Variants of a minibinder against a DUF1919 protein

The target was a bacterial DUF1919 domain-containing protein, possibly a single domain of it. Its site combined a helical surface, an exposed strand edge and the loop following that strand.

Target sequence: MLGKVKVILQERINRKNRSKLTNLSPSLVCSNCTGGFLYHWLGLRFYSPFINLYMTNEDFLTALENWDLFIHSEIKEVKNSGFDYPVGEGLLGVKIHFVHYKAFADSLAKWKERCERLNADNMAVMLTNWGVMSLC

Starting binder, 80 residues: MTKLQKELAEEMQKLIDKGIEIINSGEKPRIGAFDLSKLKKVSLQVYEEEKITEEELFELFDEVIEMLDLEKEYNEKFNN

Structure prediction before any mutation:
């Protein structure tokens, strides 16, 4: 019952904010969780693989500078990364920190699935200083 | 809603508004920068002062933005 009231209130706010948008299918590209927050608070479908992950500013900029090659390149697992989450390595040694996954296979499957939904003609790149973890 | 919770909601709305501005840009690809330092600081203050879990803090994000929206709507009707 409380869950239904919360859903109704969230939908009202999402509708208000969403009514200000000129398009509803942006591919948000962000090096941290900011994109996921925006998708959530706008109530938009995920048209981006940049969900539940983190990249350093240097790696993110390298990926952007080599976008076509990066986004189509294979992501390989970094074993013994020293982190308690899976880490992937892509083009030019760029690291992707899959901070909300336990297994690399799961993170890679989601990365590939979400890459297929990417609207290359409707990208919105956001440079933010949120950091390694979403809130922490 | 506490004063600190209201501040949190206001910073969250700034993030939402900036996201809308970037998405609405006529450029392709759209590129924008957004400084979240204040949102992070206020979020940490709420986390520490209310002694809640991280999950509870994320749930609180939804609650405070809803309360701010309702407060704004009430004030607009009252002032008209």
């Amino acid at each position: 019952m409380l869950g239904k009231v919360k859903v109704i209130l969230q939908e009202r706010i999402n509708r208000k904010n969403r009514s200000k948008l000129t398009n509803l299918s942006p591919s948000l590209v962000c090096s941290n969780c900011t994109g996921g927050f925006l998708y959530h608070w706008l109530g938009l479908r995920f048209y981006s693989p940049f969900i539940n992950l983190y990249m350093t500013n240097e790696d993110f900029l390298t990926a952007l500078e080599n976008w076509d090659l990066f986004i189509h390149s294979e992501i390989k697992e970094v074993k013994n990364s020293g982190f308690d989450y899976p880490v992937g390595e892509g083009l030019l040694g760029v690291k992707i920190h899959f901070v909300h996954y336990k297994a690399f296979a799961d993170s890679l499957a989601k990365w590939k699935e979400r890459c297929e939904r990417l609207n290359a003609d409707n990208m919105a790149v956001m440079l933010t200083n949120w950091g390694v973890m979403s809130l922490c | 809603m506490t004063k600190l919770q209201k501040e949190l909601a206001e910073e969250m709305q700034k993030l939402i508004d900036k996201g809308i501005e970037i998405i609405n840009s006529g450029e392709k690809p759209r590129i924008g920068a957004f400084d979240l330092s204040k949102l992070k600081k206020v979020s940490l203050q709420v986390y520490e002062e209310e002694k809640i879990t991280e999950e509870e803090l994320f749930e609180l994000f939804d609650e405070v933005i809803e309360m701010l929206d309702l407060e704004k709507e009430y004030n607009e009707k009252f002032n008209n």

The binder's first and third helices lay against the target's helices, around target W41. Its short strand paired with target V125 and L127, and its second helix covered target W130. All structures and binding effects described here were computed, not measured. Each design was made from and compared with the best one so far, called the reference.

The first replacement was D62->W, in the third helix, where the aspartate had hydrogen-bonded to target H40 and W41. Per the model, binding moved neither up nor down appreciably, and the start remained the reference. The tryptophan lay against target G36, F37 and H40, perhaps making up for the lost side-chain hydrogen bonds.

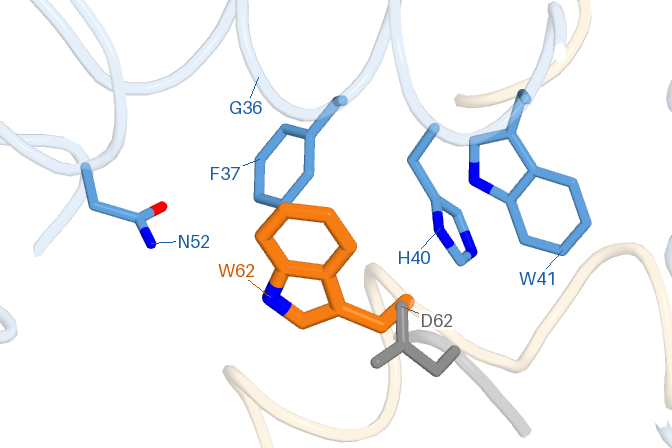
D62->W, with the old binder laid onto the new pose, the old side chain gray, the new one orange, and target G36, F37, H40, W41 and N52 blue. The close-ups each come from a single predicted structure, whose polar contacts are dashed; the text goes by what most predictions agree on, which may be fewer bonds.

D17->M and L70->F came together, at binder residues that had only grazed target K20 and R12, respectively. With both, the binder was predicted to grip about as well, and neither was kept. M17 rested on target K20, while F70 found no lasting partner, so the added nonpolar surface apparently bought little.

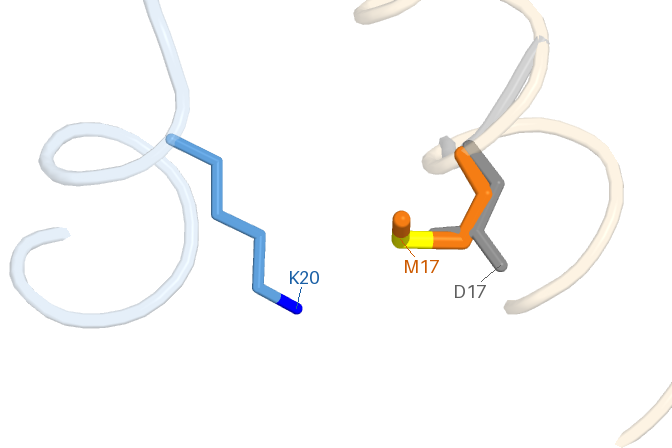
D17->M beside target K20.

R30->K and F34->I changed the binder's strand and adjoining loop. R30 had contacted target N122, A124 and V125, and F34 had shared a backbone hydrogen bond with target L127. Our calculations indicated that the pair favored complex formation, and this design became the reference. K30 added a backbone bond to target M123, and I34 met target T128. The strands may have fitted together better, though this design could not separate the replacements.

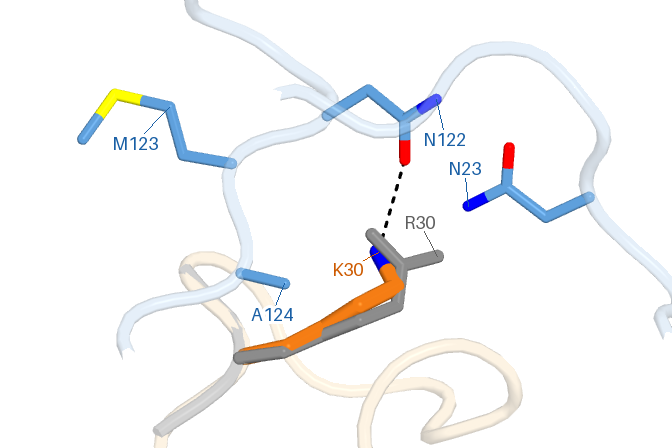
R30->K with target N23, N122, M123 and A124.

E66->I replaced a third-helix glutamate lying against target L9 and I13. Once it was introduced, the modelled interaction strengthened, and it was carried forward. The isoleucine kept both neighbors and also reached target M1 and Q10. This largely nonpolar patch probably suited a hydrocarbon better than a carboxylate, which is costly to remove from water.

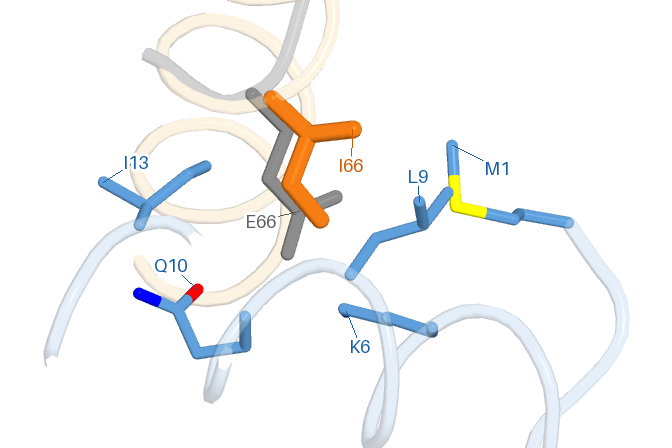
E66->I among target M1, K6, L9, Q10 and I13.

I65->L altered the adjacent binder residue, which had brushed target Q10 and I13. In the prediction it seemed favorable to binding, and it joined the reference. L65 settled against target W41, and binder F61 now reached target W130. Leucine branches farther from the backbone than isoleucine, which likely let it meet the ring of W41.

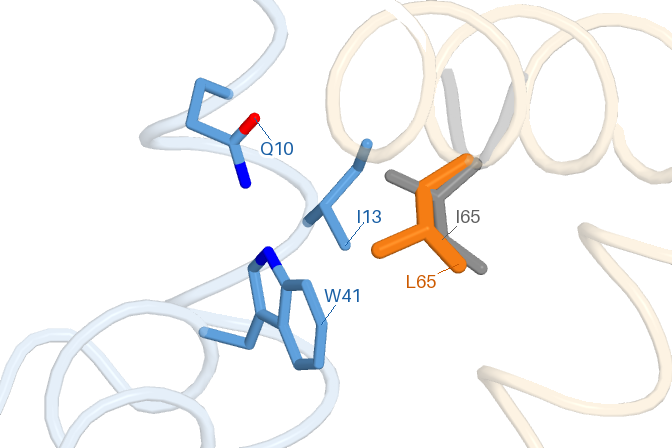
I65->L with target Q10, I13 and W41.

A33->I, in the strand, was paired with F58->V, in the third helix. The alanine had scarcely reached target L127, and the phenylalanine had rested on target F37. Per the model, binding stayed about level, so the reference stood. I33 pressed on target L127, while V58 met target L135 instead of F37. A gain and a loss may have cancelled.

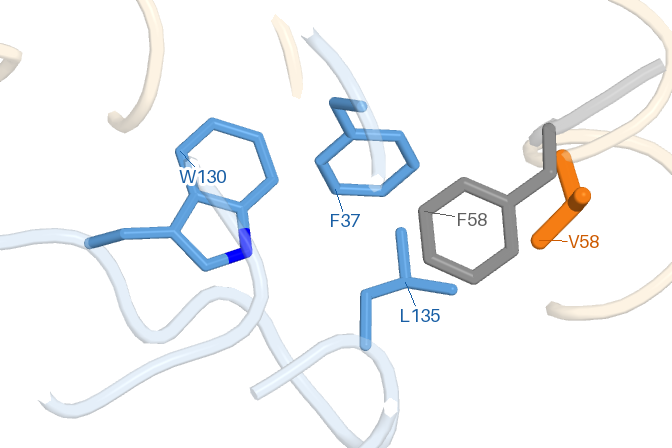
F58->V with target F37, W130 and L135.

N24->Y was combined with I66->V. Binder N24, in the first helix, had hydrogen-bonded to the backbone of target K20 and T22 and to the T22 side chain; I66 had touched target M1, K6, L9 and I13. With these replacements, the predicted grip was far worse, and both were dropped. The tyrosine still touched target L21 and T22 but made none of those bonds, and the shorter valine reached only target L9 and I13. Either loss could have contributed.

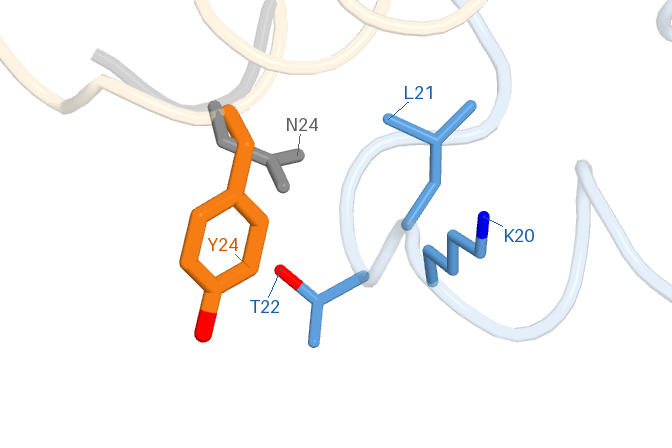
N24->Y with target K20, L21 and T22.

E54->V replaced a third-helix glutamate in marginal contact with target M133. Our calculations indicated that it was roughly neutral toward complex formation, and it was not kept. The valine made no consistent contact, suggesting a peripheral position.

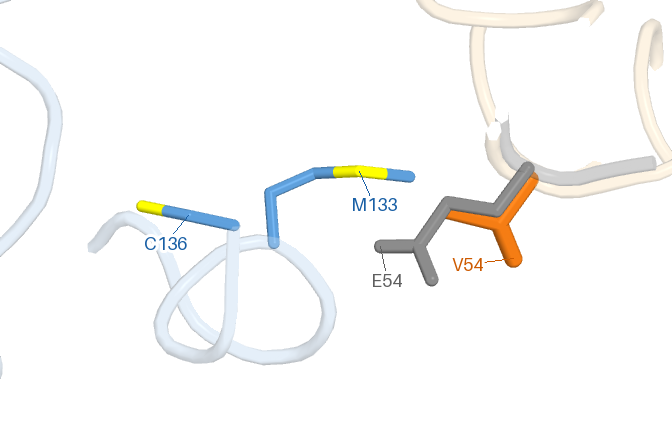
E54->V near target M133 and C136.

L39->S and E54->I followed. Binder L39, in the second helix, had leaned on target W130, while E54 had only skimmed target M133. Once both were in, the computed interaction weakened, and the reference was retained. The serine lost hold of target W130, as did binder F61, and I54 merely grazed target L135. Since valine had been tolerated at 54, uncovering the tryptophan was the likelier cause.

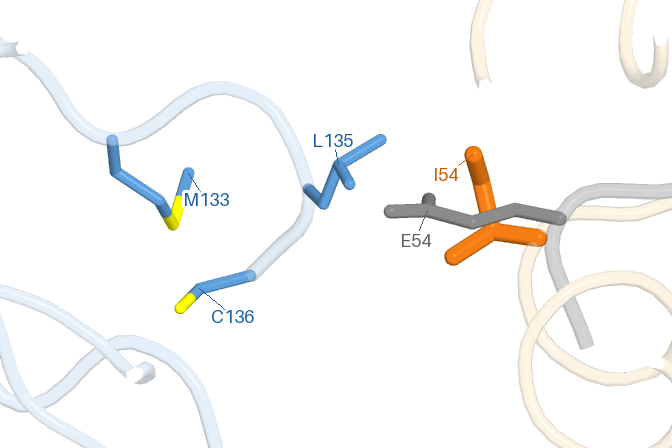
E54->I near target M133, L135 and C136.

L15->F enlarged a first-helix residue that had sat against target L38. It seemed inconsequential for predicted binding and was set aside. The ring spread over target T34, F37, L38 and W41, but binder I23 and I34 lost contact with target M126 and T128, respectively, possibly offsetting the gain.

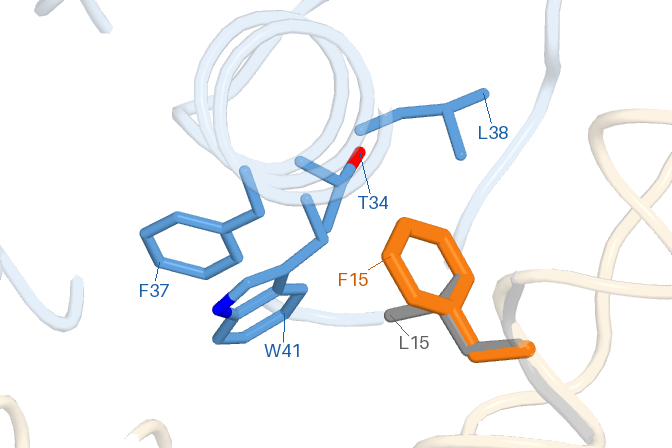
L15->F among target T34, F37, L38 and W41.

E59->T changed a third-helix residue that had just reached target K6. Per the model, binding hardly moved, and the reference stayed. The threonine was equally marginal against that lysine, so the charge here probably mattered little.

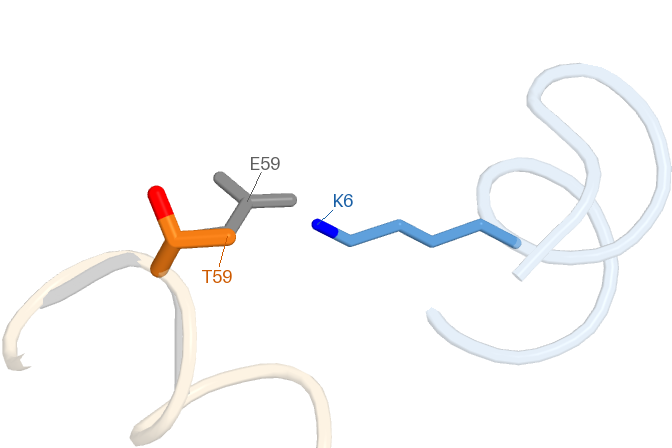
E59->T near target K6.

I16->M replaced a first-helix residue nestled against target N17 and W41. With methionine, the binder was predicted to grip worse, and isoleucine was retained. M16 kept target W41 but lost N17, and binder F61 slipped off target W130. The compact, branched side chain presumably fitted this spot better than a flexible one.

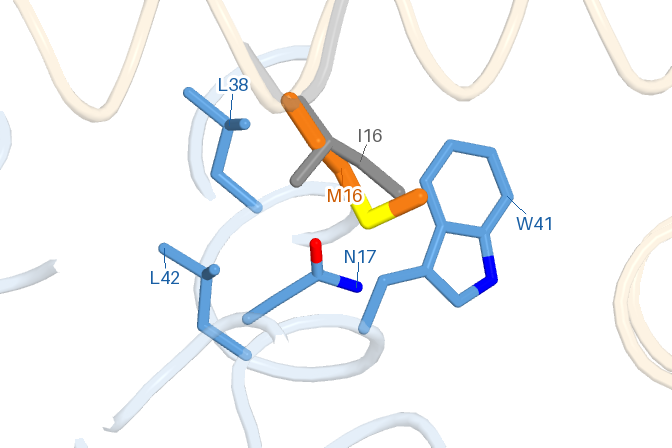
I16->M with target N17, L38, W41 and L42.

M12->L and F61->W were made together, in the first and third helices. Both old residues had touched target W41, and F61 also W130. Our calculations indicated that the pair favored complex formation, making this the reference. L12 stayed on target W41, while W61 spanned target F37, W41 and W130. The larger ring plausibly filled the space between the target's helix and loop, although neither replacement was tested alone.

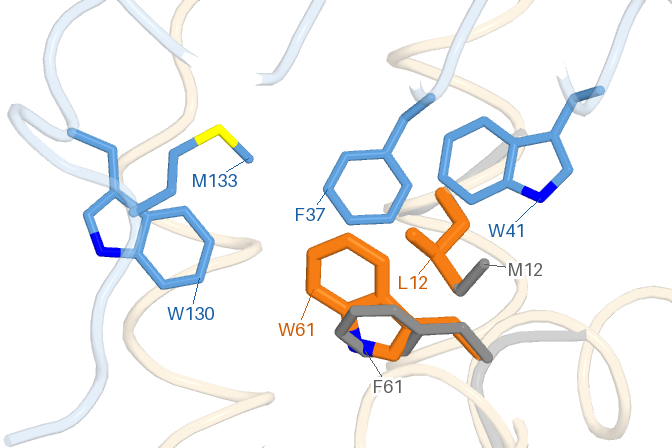
F61->W and M12->L with target F37, W41, W130 and M133.

L12->H then replaced that leucine on target W41. Once histidine was introduced, the modelled interaction weakened greatly, and leucine stayed. H12 still touched the tryptophan, but binder L65 came off it, and binder D62 no longer lay against target H40. A polar ring was probably ill suited to this nonpolar cluster, which had accepted methionine and leucine.

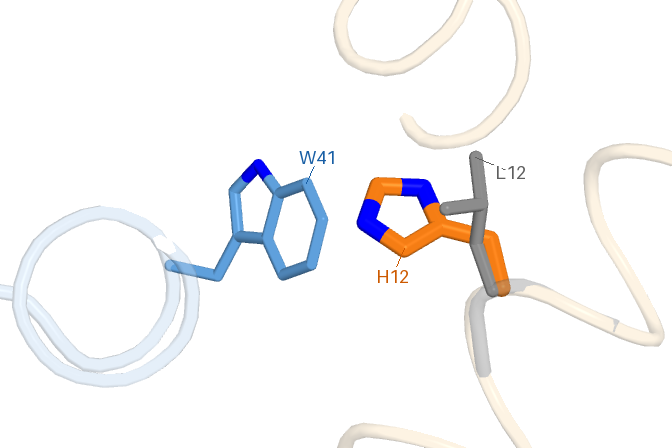
L12->H beside target W41.

K30->R was paired with L36->I. Binder K30 had contacted target N122 through V125, and L36, in the loop, had covered target T128 and W130. The combination seemed unfavorable to predicted binding and was dropped. R30 kept the lysine's contacts, whereas I36 shifted from target T128 to N129 while holding W130. Binder I23 also lost target N23, so the fit may have been disturbed more widely.

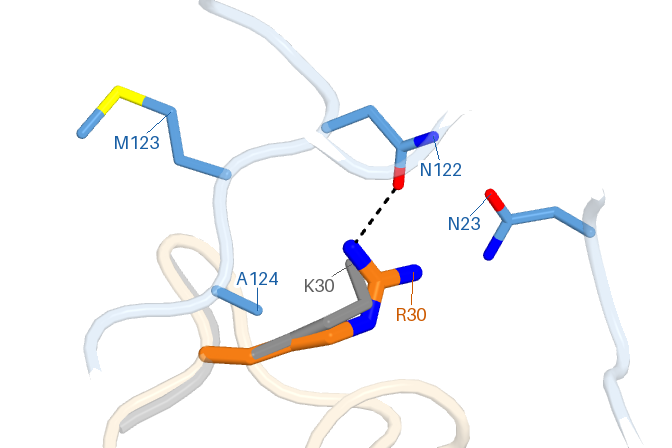
K30->R in the paired design, with target N23, N122, M123 and A124.

K30->R was also made alone, at the same lysine facing target N122 through V125. Per the model, binding went neither up nor down to any clear degree, and lysine was kept. The arginine lost the backbone bond to target M123 but held the rest. This pointed to L36->I as the likely liability in the previous design, and hinted that F34->I had mattered more than R30->K earlier.

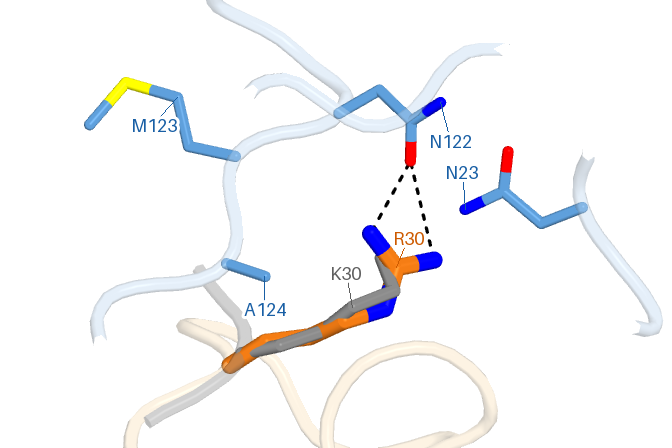
K30->R alone, with target N23, N122, M123 and A124.

The best design overall carried M12->L, R30->K, F34->I, F61->W, I65->L and E66->I. It was predicted to bind far better than the start, with a confidently modelled interface.

Final binder: MTKLQKELAEELQKLIDKGIEIINSGEKPKIGAIDLSKLKKVSLQVYEEEKITEEELFELWDEVLIMLDLEKEYNEKFNN

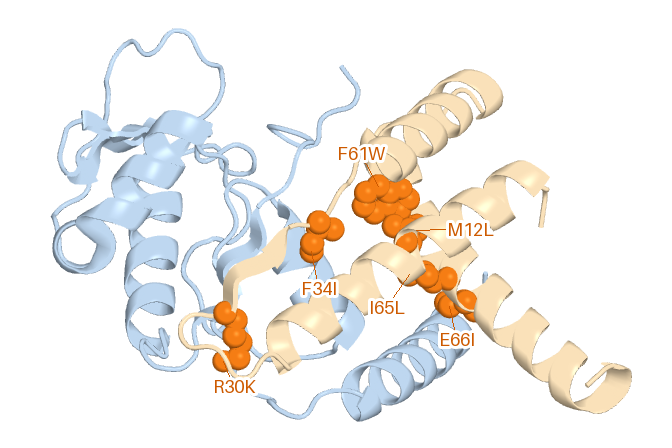
The whole final complex, with the target pale blue, the binder pale orange and side chains that differ from the start as orange spheres.

The predictions favored a nonpolar cluster around target W41: leucine at binder positions 12 and 65, isoleucine at 16, and tryptophan at 61, which also reached target F37 and W130. They favored isoleucine at binder 66 against target L9 and I13 and, on the evidence of paired replacements, leucines at 36 and 39 over target W130 and isoleucine at 34. The best model also kept backbone pairing along target M123 to L127, where lysine or arginine served at binder 30, and the hydrogen bonds from binder N24 to target K20 and T22.

The predictions argued against histidine at binder 12 and methionine at 16 and, less certainly, against serine at 39, isoleucine at 36, and tyrosine at 24 combined with valine at 66. Larger rings at 15 and 62, or removing the charge at 17, 54 and 59, brought no predicted benefit.